# Reading a minibinder interface on the ribonuclease P protein component

Target, the ribonuclease P protein component from an Actinomycetota bacterium: MIGRLQRRSDFTRLTEEGTYVRFGGLWCRMIADSHLEQPQVGYAIGRSFGGAVQRNRMRRRLRVLLHTHADQLRPGLYLVGAQTSLLTASPADLGRAVDGLLHGITKHYE

Starting binder, 93 residues: DPRIRRALEELRRKEREGRLRTADDYFEVIGGHNPFILFLATADLLERRRGRKVTLDEVREEVIRILPNPGQREYFERAFRENDGFFELYLSQ

Predicted structure:
Amino acid sequence: MIGRLQRRSDFTRLTEEGTYVRFGGLWCRMIADSHLEQPQVGYAIGRSFGGAVQRNRMRRRLRVLLHTHADQLRPGLYLVGAQTSLLTASPADLGRAVDGLLHGITKHYE
Amino acid sequence: DPRIRRALEELRRKEREGRLRTADDYFEVIGGHNPFILFLATADLLERRRGRKVTLDEVREEVIRILPNPGQREYFERAFRENDGFFELYLSQ
Repeated sequence: MIGRLQRRSDFTRLTEEGTYVRFGGLWCRMIADSHLEQPQVGYAIGRSFGGAVQRNRMRRRLRVLLHTHADQLRPGLYLVGAQTSLLTASPADLGRAVDGLLHGITKHYE
Repeated sequence: DPRIRRALEELRRKEREGRLRTADDYFEVIGGHNPFILFLATADLLERRRGRKVTLDEVREEVIRILPNPGQREYFERAFRENDGFFELYLSQ
């Protein structure tokens, strides 16, 4: 199960302690924390990415893909963003980017 | 506890005490020109001051107002553009 980043203190913690993972135009800032009940995810898709419709679409696409692979994420804090090169990404291209990002994230667990 | 959280608490205390008036007052606490700490602290203080949520642009304008020179402003502006998704998400909380 995946929750949402909601506490401002968690954003502060990610800024100071977070580990950066990058793949295929996606990035993630993360902290694994076994004291949390589940992964807490935020989608940092800002105005620099595109217009409101494009941003909402990208957030939905990323949310679906991460929920599909939720069993690969340990409890913790995760902030996920996307470079503008992904505005025109096909479903297959975005799927590969998420797969690569998850691979990079899970390597930090070992 | 992380340094950022302590900095934010100290900045709030200085504001309550009327000791947060110049850029140097901010820098005494945050130890430099970290654009993330500066944005987060300014956002929290503006919300208290105005009694409402604030926008990305409101926070940006206030940070620019307190920075003393064009070089610092340009550095902050670059970080702001590159991280607007993070800052917008923070403000929505």

The site runs along a target helix bearing Arg8, Phe11, Thr12, Thr15 and Glu16, across strand residues Gly42 and Leu79, and out to Gly46, Arg47 and Ser48. The binder meets it with helices 1, 3 and 5 and its C-terminal tail.

Nothing here is measured: the structures are predictions, and each mutation's effect is deduced from how a model rates the interface. Each design is built on, and compared with, the incumbent, meaning the best design so far.

## Binder helix 5

The first design changes proline 2 to glutamate and phenylalanine 86 to tyrosine. Pro2 only brushes target Glu16 and Glu17, while Phe86 rests on target Phe11 and Leu79. The calculation disfavors the pair. Glu2 finds no lasting partner; Tyr86 keeps the packing and adds a hydrogen bond to target Thr15. Burying a hydroxyl may cost more than that bond returns, but either mutation could be responsible.

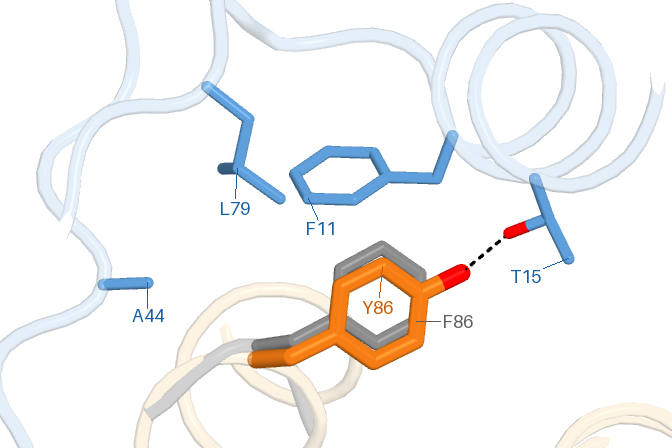
Phenylalanine 86 to tyrosine near target Phe11, Thr15 and Leu79, with the old side chain gray, the new one orange and target residues blue. Only one of the repeated predictions is pictured each time, with dashes for its possible hydrogen bonds; only those that persist from model to model count as bonds in the text.

Next is aspartate 84 to asparagine. Asp84 lies against target Gly46 and hydrogen-bonds to Ser48 and the backbone of Arg47 and Ser48. This is disfavored. Asn84 retains those contacts, and binder Leu56 even reaches target Arg47. Charge is the likely difference, since a carboxylate accepts backbone hydrogen bonds particularly well and suits an arginine neighbor.

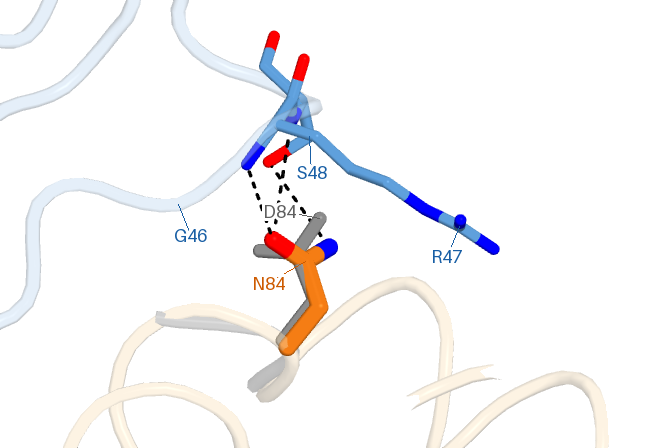
Aspartate 84 to asparagine beside target Gly46, Arg47 and Ser48.

Glycine 85 to asparagine alters a residue that skims the target loop from Ala44 to Gly46. The design is strongly disfavored. Asn85 contacts target Ala44 and Ile45 and bonds to the Ala44 backbone, but binder Asp84 loses Gly46 and its Arg47 backbone bond, and Ile4 loses its bond to target Glu16. The added side chain probably wedges the binder out of position.

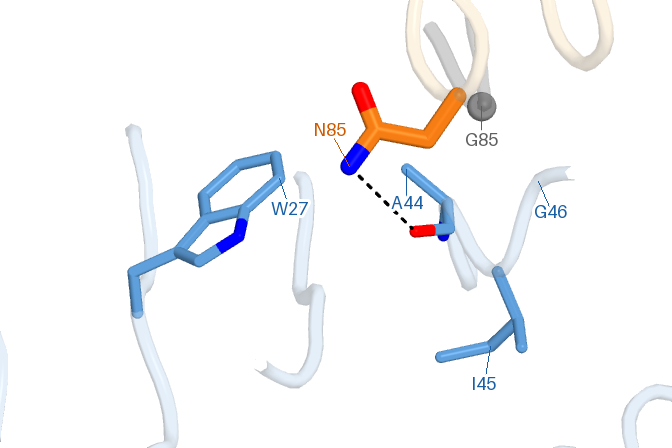
Glycine 85 to asparagine with target Trp27, Ala44, Ile45 and Gly46.

## The face around target Arg8, Phe11 and Thr12

Leucine 8 to isoleucine changes a binder residue in marginal contact with target Thr12. The calculation is indifferent, and the incumbent stays. Ile8 is just as peripheral, which likely explains the tie, although binder Leu40 now leans on Thr12.

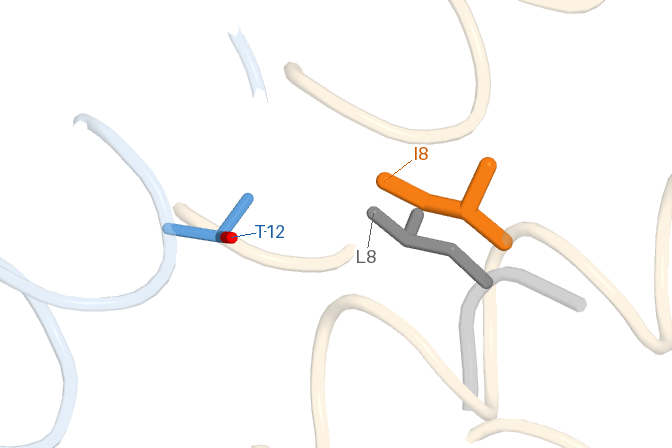
Leucine 8 to isoleucine near target Thr12.

Another design combines leucine 8 to valine with tyrosine 90 to tryptophan. Leu8 grazes target Thr12; Tyr90 packs against target Arg8 and Phe11, with a backbone hydrogen bond to Arg8. The combination is disfavored. Val8 falls out of contact and Trp90 preserves tyrosine's interactions, but binder Asp44 loses its salt bridge to Arg8, and Ile4 leaves target Thr15. The bigger ring may disturb the arginine, though valine could contribute.

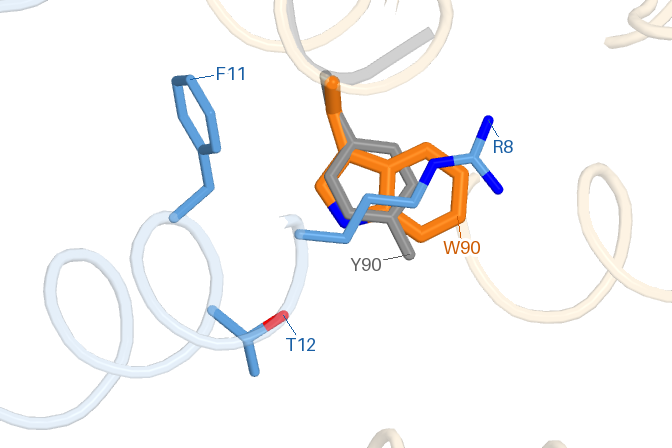
Tyrosine 90 to tryptophan against target Arg8, Phe11 and Thr12.

Arginine 5 to leucine comes with glutamate 47 to aspartate. Binder Arg5 sits at the fringe of target Ser9 and Thr12, and Glu47 forms a salt bridge with target Arg8. The pair is neither favored nor disfavored, so it is not kept. Leu5 remains marginal, Asp47 still makes the bridge, and binder Leu40 meets Thr12. Apparently the shorter acid can reach.

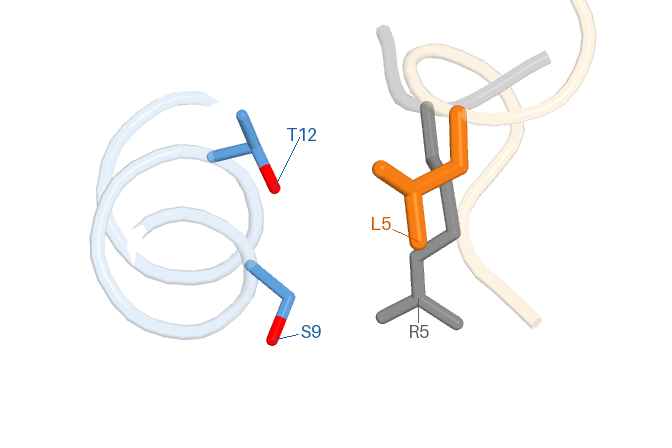
Arginine 5 to leucine near target Ser9 and Thr12.

Phenylalanine 86 to isoleucine replaces the ring lying on target Phe11 and Leu79. The calculation disfavors it. Ile86 touches target Trp27 instead, and binder Ile4 slips off Thr15. A short, branched side chain probably cannot cover the same hydrophobic surface.

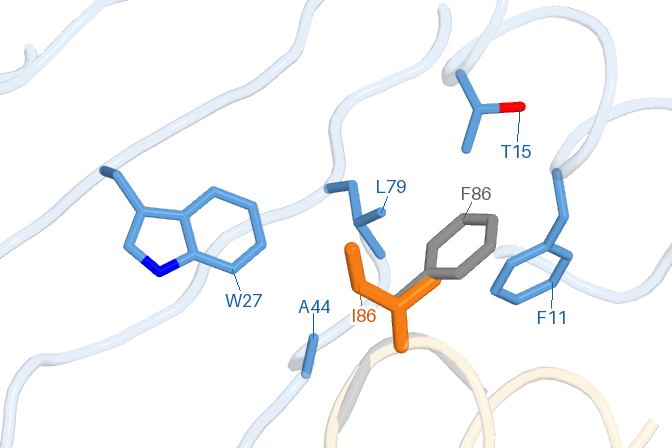
Phenylalanine 86 to isoleucine among target Phe11, Trp27 and Leu79.

Then proline 2 to glutamine is paired with tyrosine 90 to isoleucine. Pro2 is on the edge of target Glu16 and Glu17, whereas Tyr90 covers Arg8 and Phe11. This design is heavily disfavored, and no reliable placement of the binder emerges. Losing the ring is the natural suspect, but the pair cannot establish that.

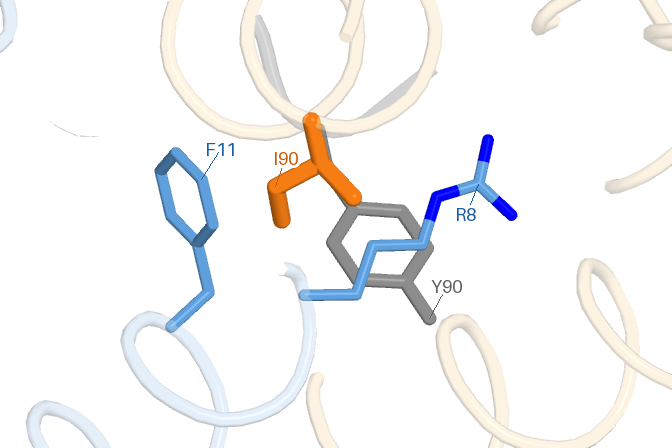
Tyrosine 90 to isoleucine, shown with target Arg8 and Phe11.

## Binder helices 1 and 3 along target Ser9 to Glu16

Arginine 3 to alanine shortens a residue that has a backbone hydrogen bond with target Glu16. It is disfavored. Ala3 holds no consistent contact, even though alanine has the same backbone. Perhaps arginine's positive charge helps keep this end of the binder near the glutamate.

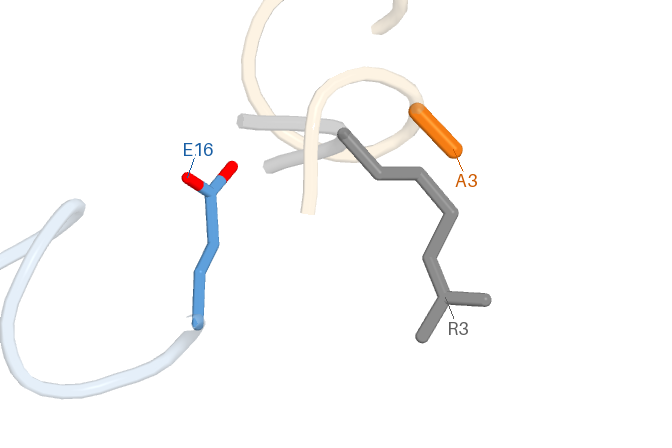
Arginine 3 to alanine beside target Glu16.

Proline 2 to glycine and leucine 8 to tyrosine alter two light contacts, with target Glu16 and Glu17 and with Thr12, respectively. The calculation has no real preference, leaving the incumbent in place. Gly2 brushes Glu16, Tyr8 has no stable partner, and binder Leu40 again reaches Thr12. Both positions seem peripheral in this setting.

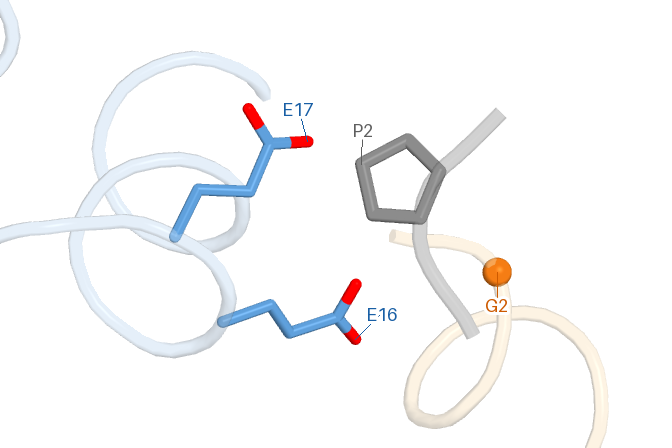
Proline 2 to glycine near target Glu16 and Glu17.

Arginine 5 to glutamate reverses a charge that hovers by target Ser9 and Thr12. The calculation favors this design, which becomes the incumbent. Glu5 packs against both and hydrogen-bonds to Thr12, while binder Leu56 gains target Arg47. Leucine made no such contacts, so the hydrogen bond is a plausible cause, perhaps helped by an acid suiting this arginine-rich target.

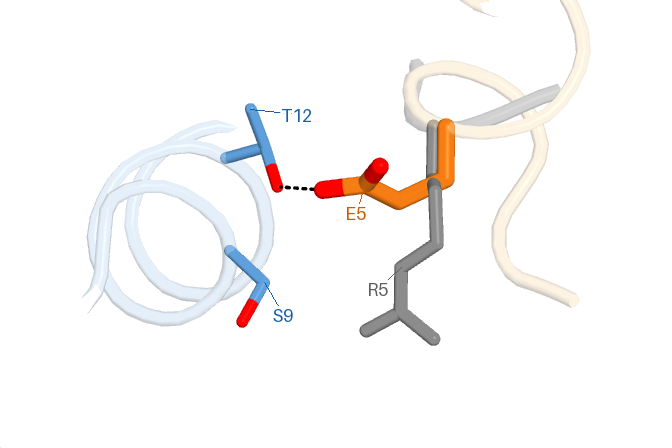
Arginine 5 to glutamate beside target Ser9 and Thr12.

With Glu5 in place, isoleucine 4 to valine trims a side chain spanning target Thr12, Thr15 and Glu16. The result is disfavored. Val4 reaches only Thr12, binder Arg3 loses its bond to Glu16, and Glu5 loses Ser9 and its Thr12 hydrogen bond. Helix 1 seems to sit less well, and a new salt bridge from binder Glu88 to target Arg47 does not compensate.

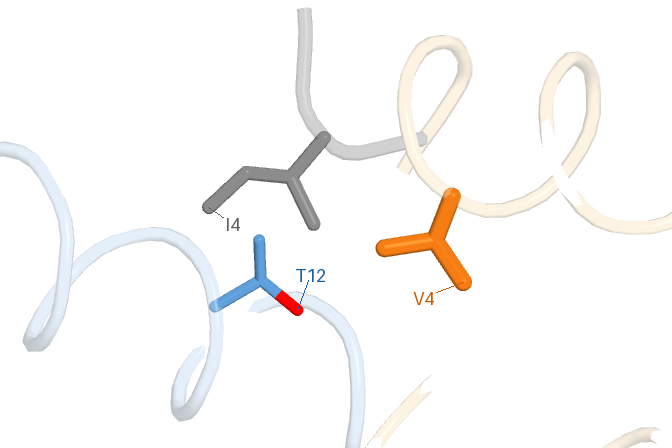
Isoleucine 4 to valine by target Thr12, with the old binder overlaid on the new pose.

Leucine 40 to phenylalanine enlarges a helix 3 residue that only just reaches target Thr12. It is favored and joins Glu5 in the new incumbent. Phe40 packs against target Phe11 and Thr12, likely filling space that leucine left open. Binder Ile37 takes over target Thr15 and Glu16 from Ile4, Arg3 loses its backbone bond to Glu16, and Glu88 bonds to the target Arg47 backbone.

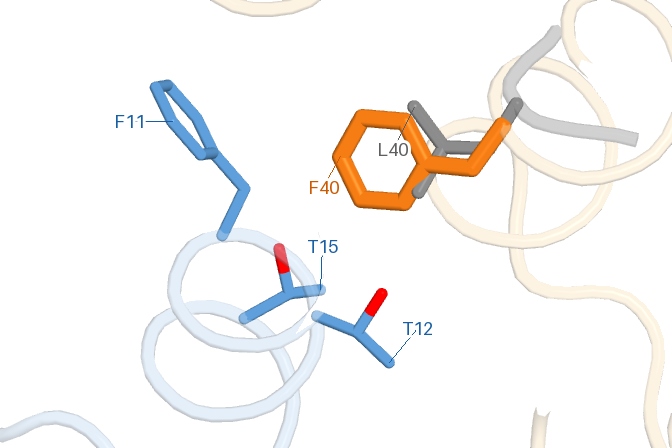
Leucine 40 to phenylalanine against target Phe11, Thr12 and Thr15.

## Helix 5 and the tail

Phenylalanine 86 to isoleucine is tried on this incumbent, where the ring still covers target Phe11 and Leu79. Once more the calculation disfavors it. Ile86 touches target Trp27 and Leu79 but misses Phe11, and the contacts that binder Ile37 and Glu88 just gained disappear as Arg3 and Ile4 recover theirs. Losing Phe11 is common to both isoleucine designs and probably matters.

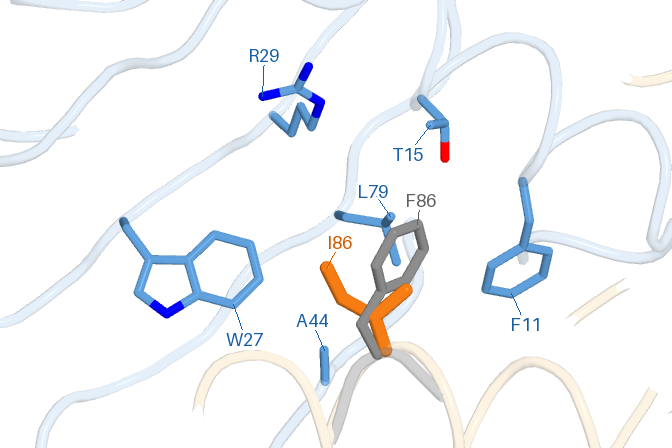
Phenylalanine 86 to isoleucine with target Phe11, Trp27, Arg29 and Leu79.

Tyrosine 90 to asparagine puts a small polar group where the ring meets target Arg8 and Phe11. This is strongly disfavored, and the model cannot dock the binder with confidence. Here the mutation stands alone, so position 90 clearly matters to the prediction. A broad aromatic face probably serves both partners, as neither asparagine nor isoleucine can.

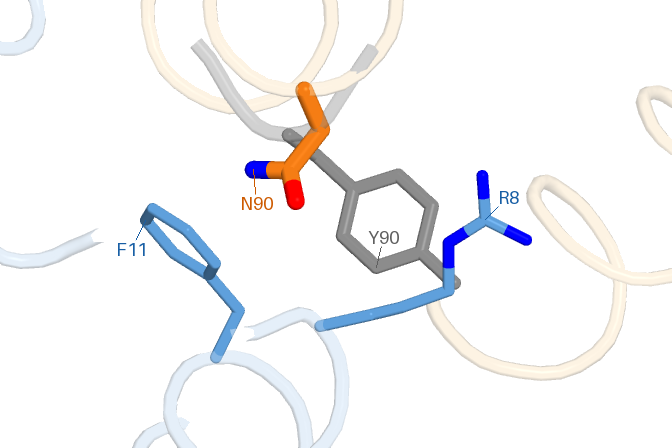
Tyrosine 90 to asparagine, shown with target Arg8 and Phe11.

Glycine 85 to tyrosine introduces a ring where the binder passes target Ala44, Ile45 and Gly46. The calculation disfavors it by a wide margin and yields no trustworthy pose. Together with the asparagine result, this suggests that glycine's sparse contacts reflect a close approach with little room for a side chain.

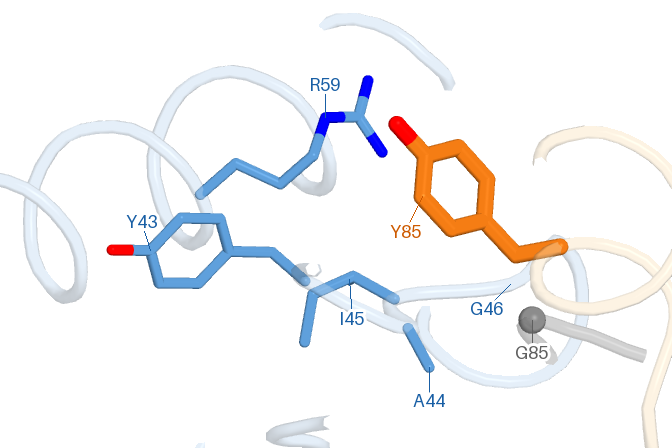
Glycine 85 to tyrosine, shown with target Tyr43 through Gly46 and Arg59.

Aspartate 84 to glutamine is combined with glutamine 93 to proline. Asp84 packs against target Gly46 and Ser48 and hydrogen-bonds to the latter; Gln93 lies on target Gln6 and Phe11. The design is sharply disfavored. Gln84 makes only glancing contact, Pro93 keeps just Gln6, and binder Leu91 loses its backbone bond to target Arg8. Binder Ile37 and Glu88 also lose contacts. Both ends of this segment appear to loosen, so the blame cannot be divided.

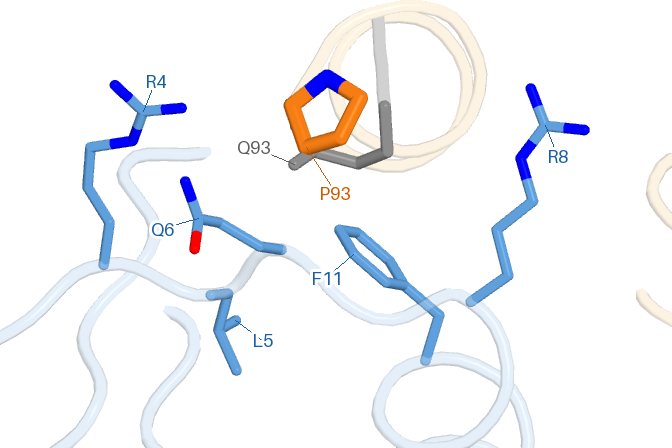
Glutamine 93 to proline near target Gln6, Arg8 and Phe11.

## The binder's N-terminus

Proline 2 to glycine now accompanies isoleucine 4 to valine. In the incumbent, Pro2 has no regular partner and Ile4 packs only on target Thr12. The pair is favored and carried forward. Gly2 brushes target Glu16, while Val4 packs against Thr12 and Glu16. Both Val4 and Arg3 make backbone hydrogen bonds to Glu16, although Arg3 gives up a salt bridge there. Binder Phe40 gains target Thr15 as Ile37 withdraws.

Valine was disfavored earlier, so context matters. Phe40 may now cover surface that once needed isoleucine, or glycine may let the helix end settle; these designs do not separate the possibilities.

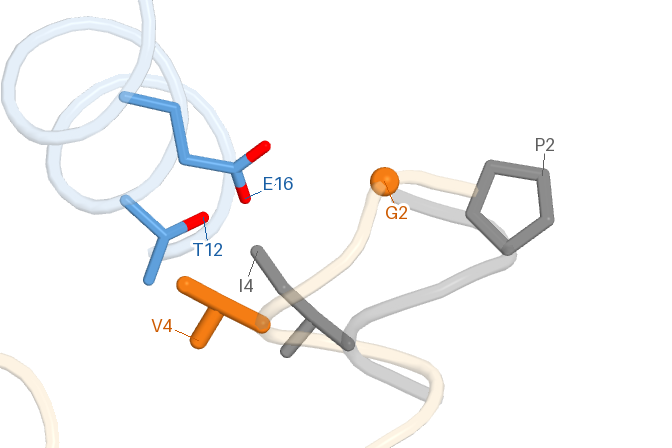
Isoleucine 4 to valine and proline 2 to glycine by target Thr12 and Glu16, with the old binder overlaid on the new pose.

## What this target wants

The best design carries Gly2, Val4, Glu5 and Phe40. It is strongly favored over the start, with a confidently predicted interface.

Its sequence: DGRVERALEELRRKEREGRLRTADDYFEVIGGHNPFILFFATADLLERRRGRKVTLDEVREEVIRILPNPGQREYFERAFRENDGFFELYLSQ

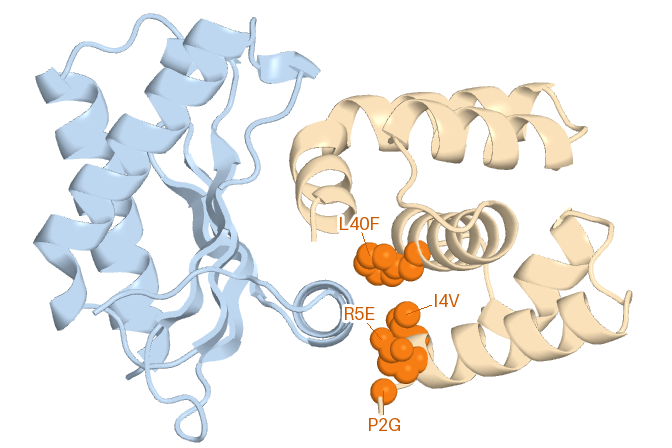
The final complex, with the target pale blue, the binder pale orange and side chains that differ from the start as orange spheres.

The predictions favor aromatic coverage of the target's hydrophobic center: Phe86 on Phe11 and Leu79, Tyr90 on Arg8 and Phe11, and Phe40 on Thr12 and Thr15. Binder Phe36, Leu89 and Gln93 complete the packing. At the target loop, they favor a short acid at binder position 84 to bond with Ser48, followed by glycine at 85.

Acids meet the target's arginines, with binder Glu47 pairing with Arg8, and Asp57 and Glu88 with Arg47. On helix 1, the predictions favor Arg3, a branched hydrophobe at 4 sized to suit its neighbors, and Glu5, although Glu5 is not a firm contact in the final model. Binder position 8 appears fairly tolerant.

The changes to avoid, by these calculations, are adding bulk at 85, neutralizing 84, removing the ring at 86 or 90, and cutting Arg3 back to alanine. An extra hydrogen bond alone is a poor guide, since the Tyr86 and Asn85 designs each gain one and are still disfavored.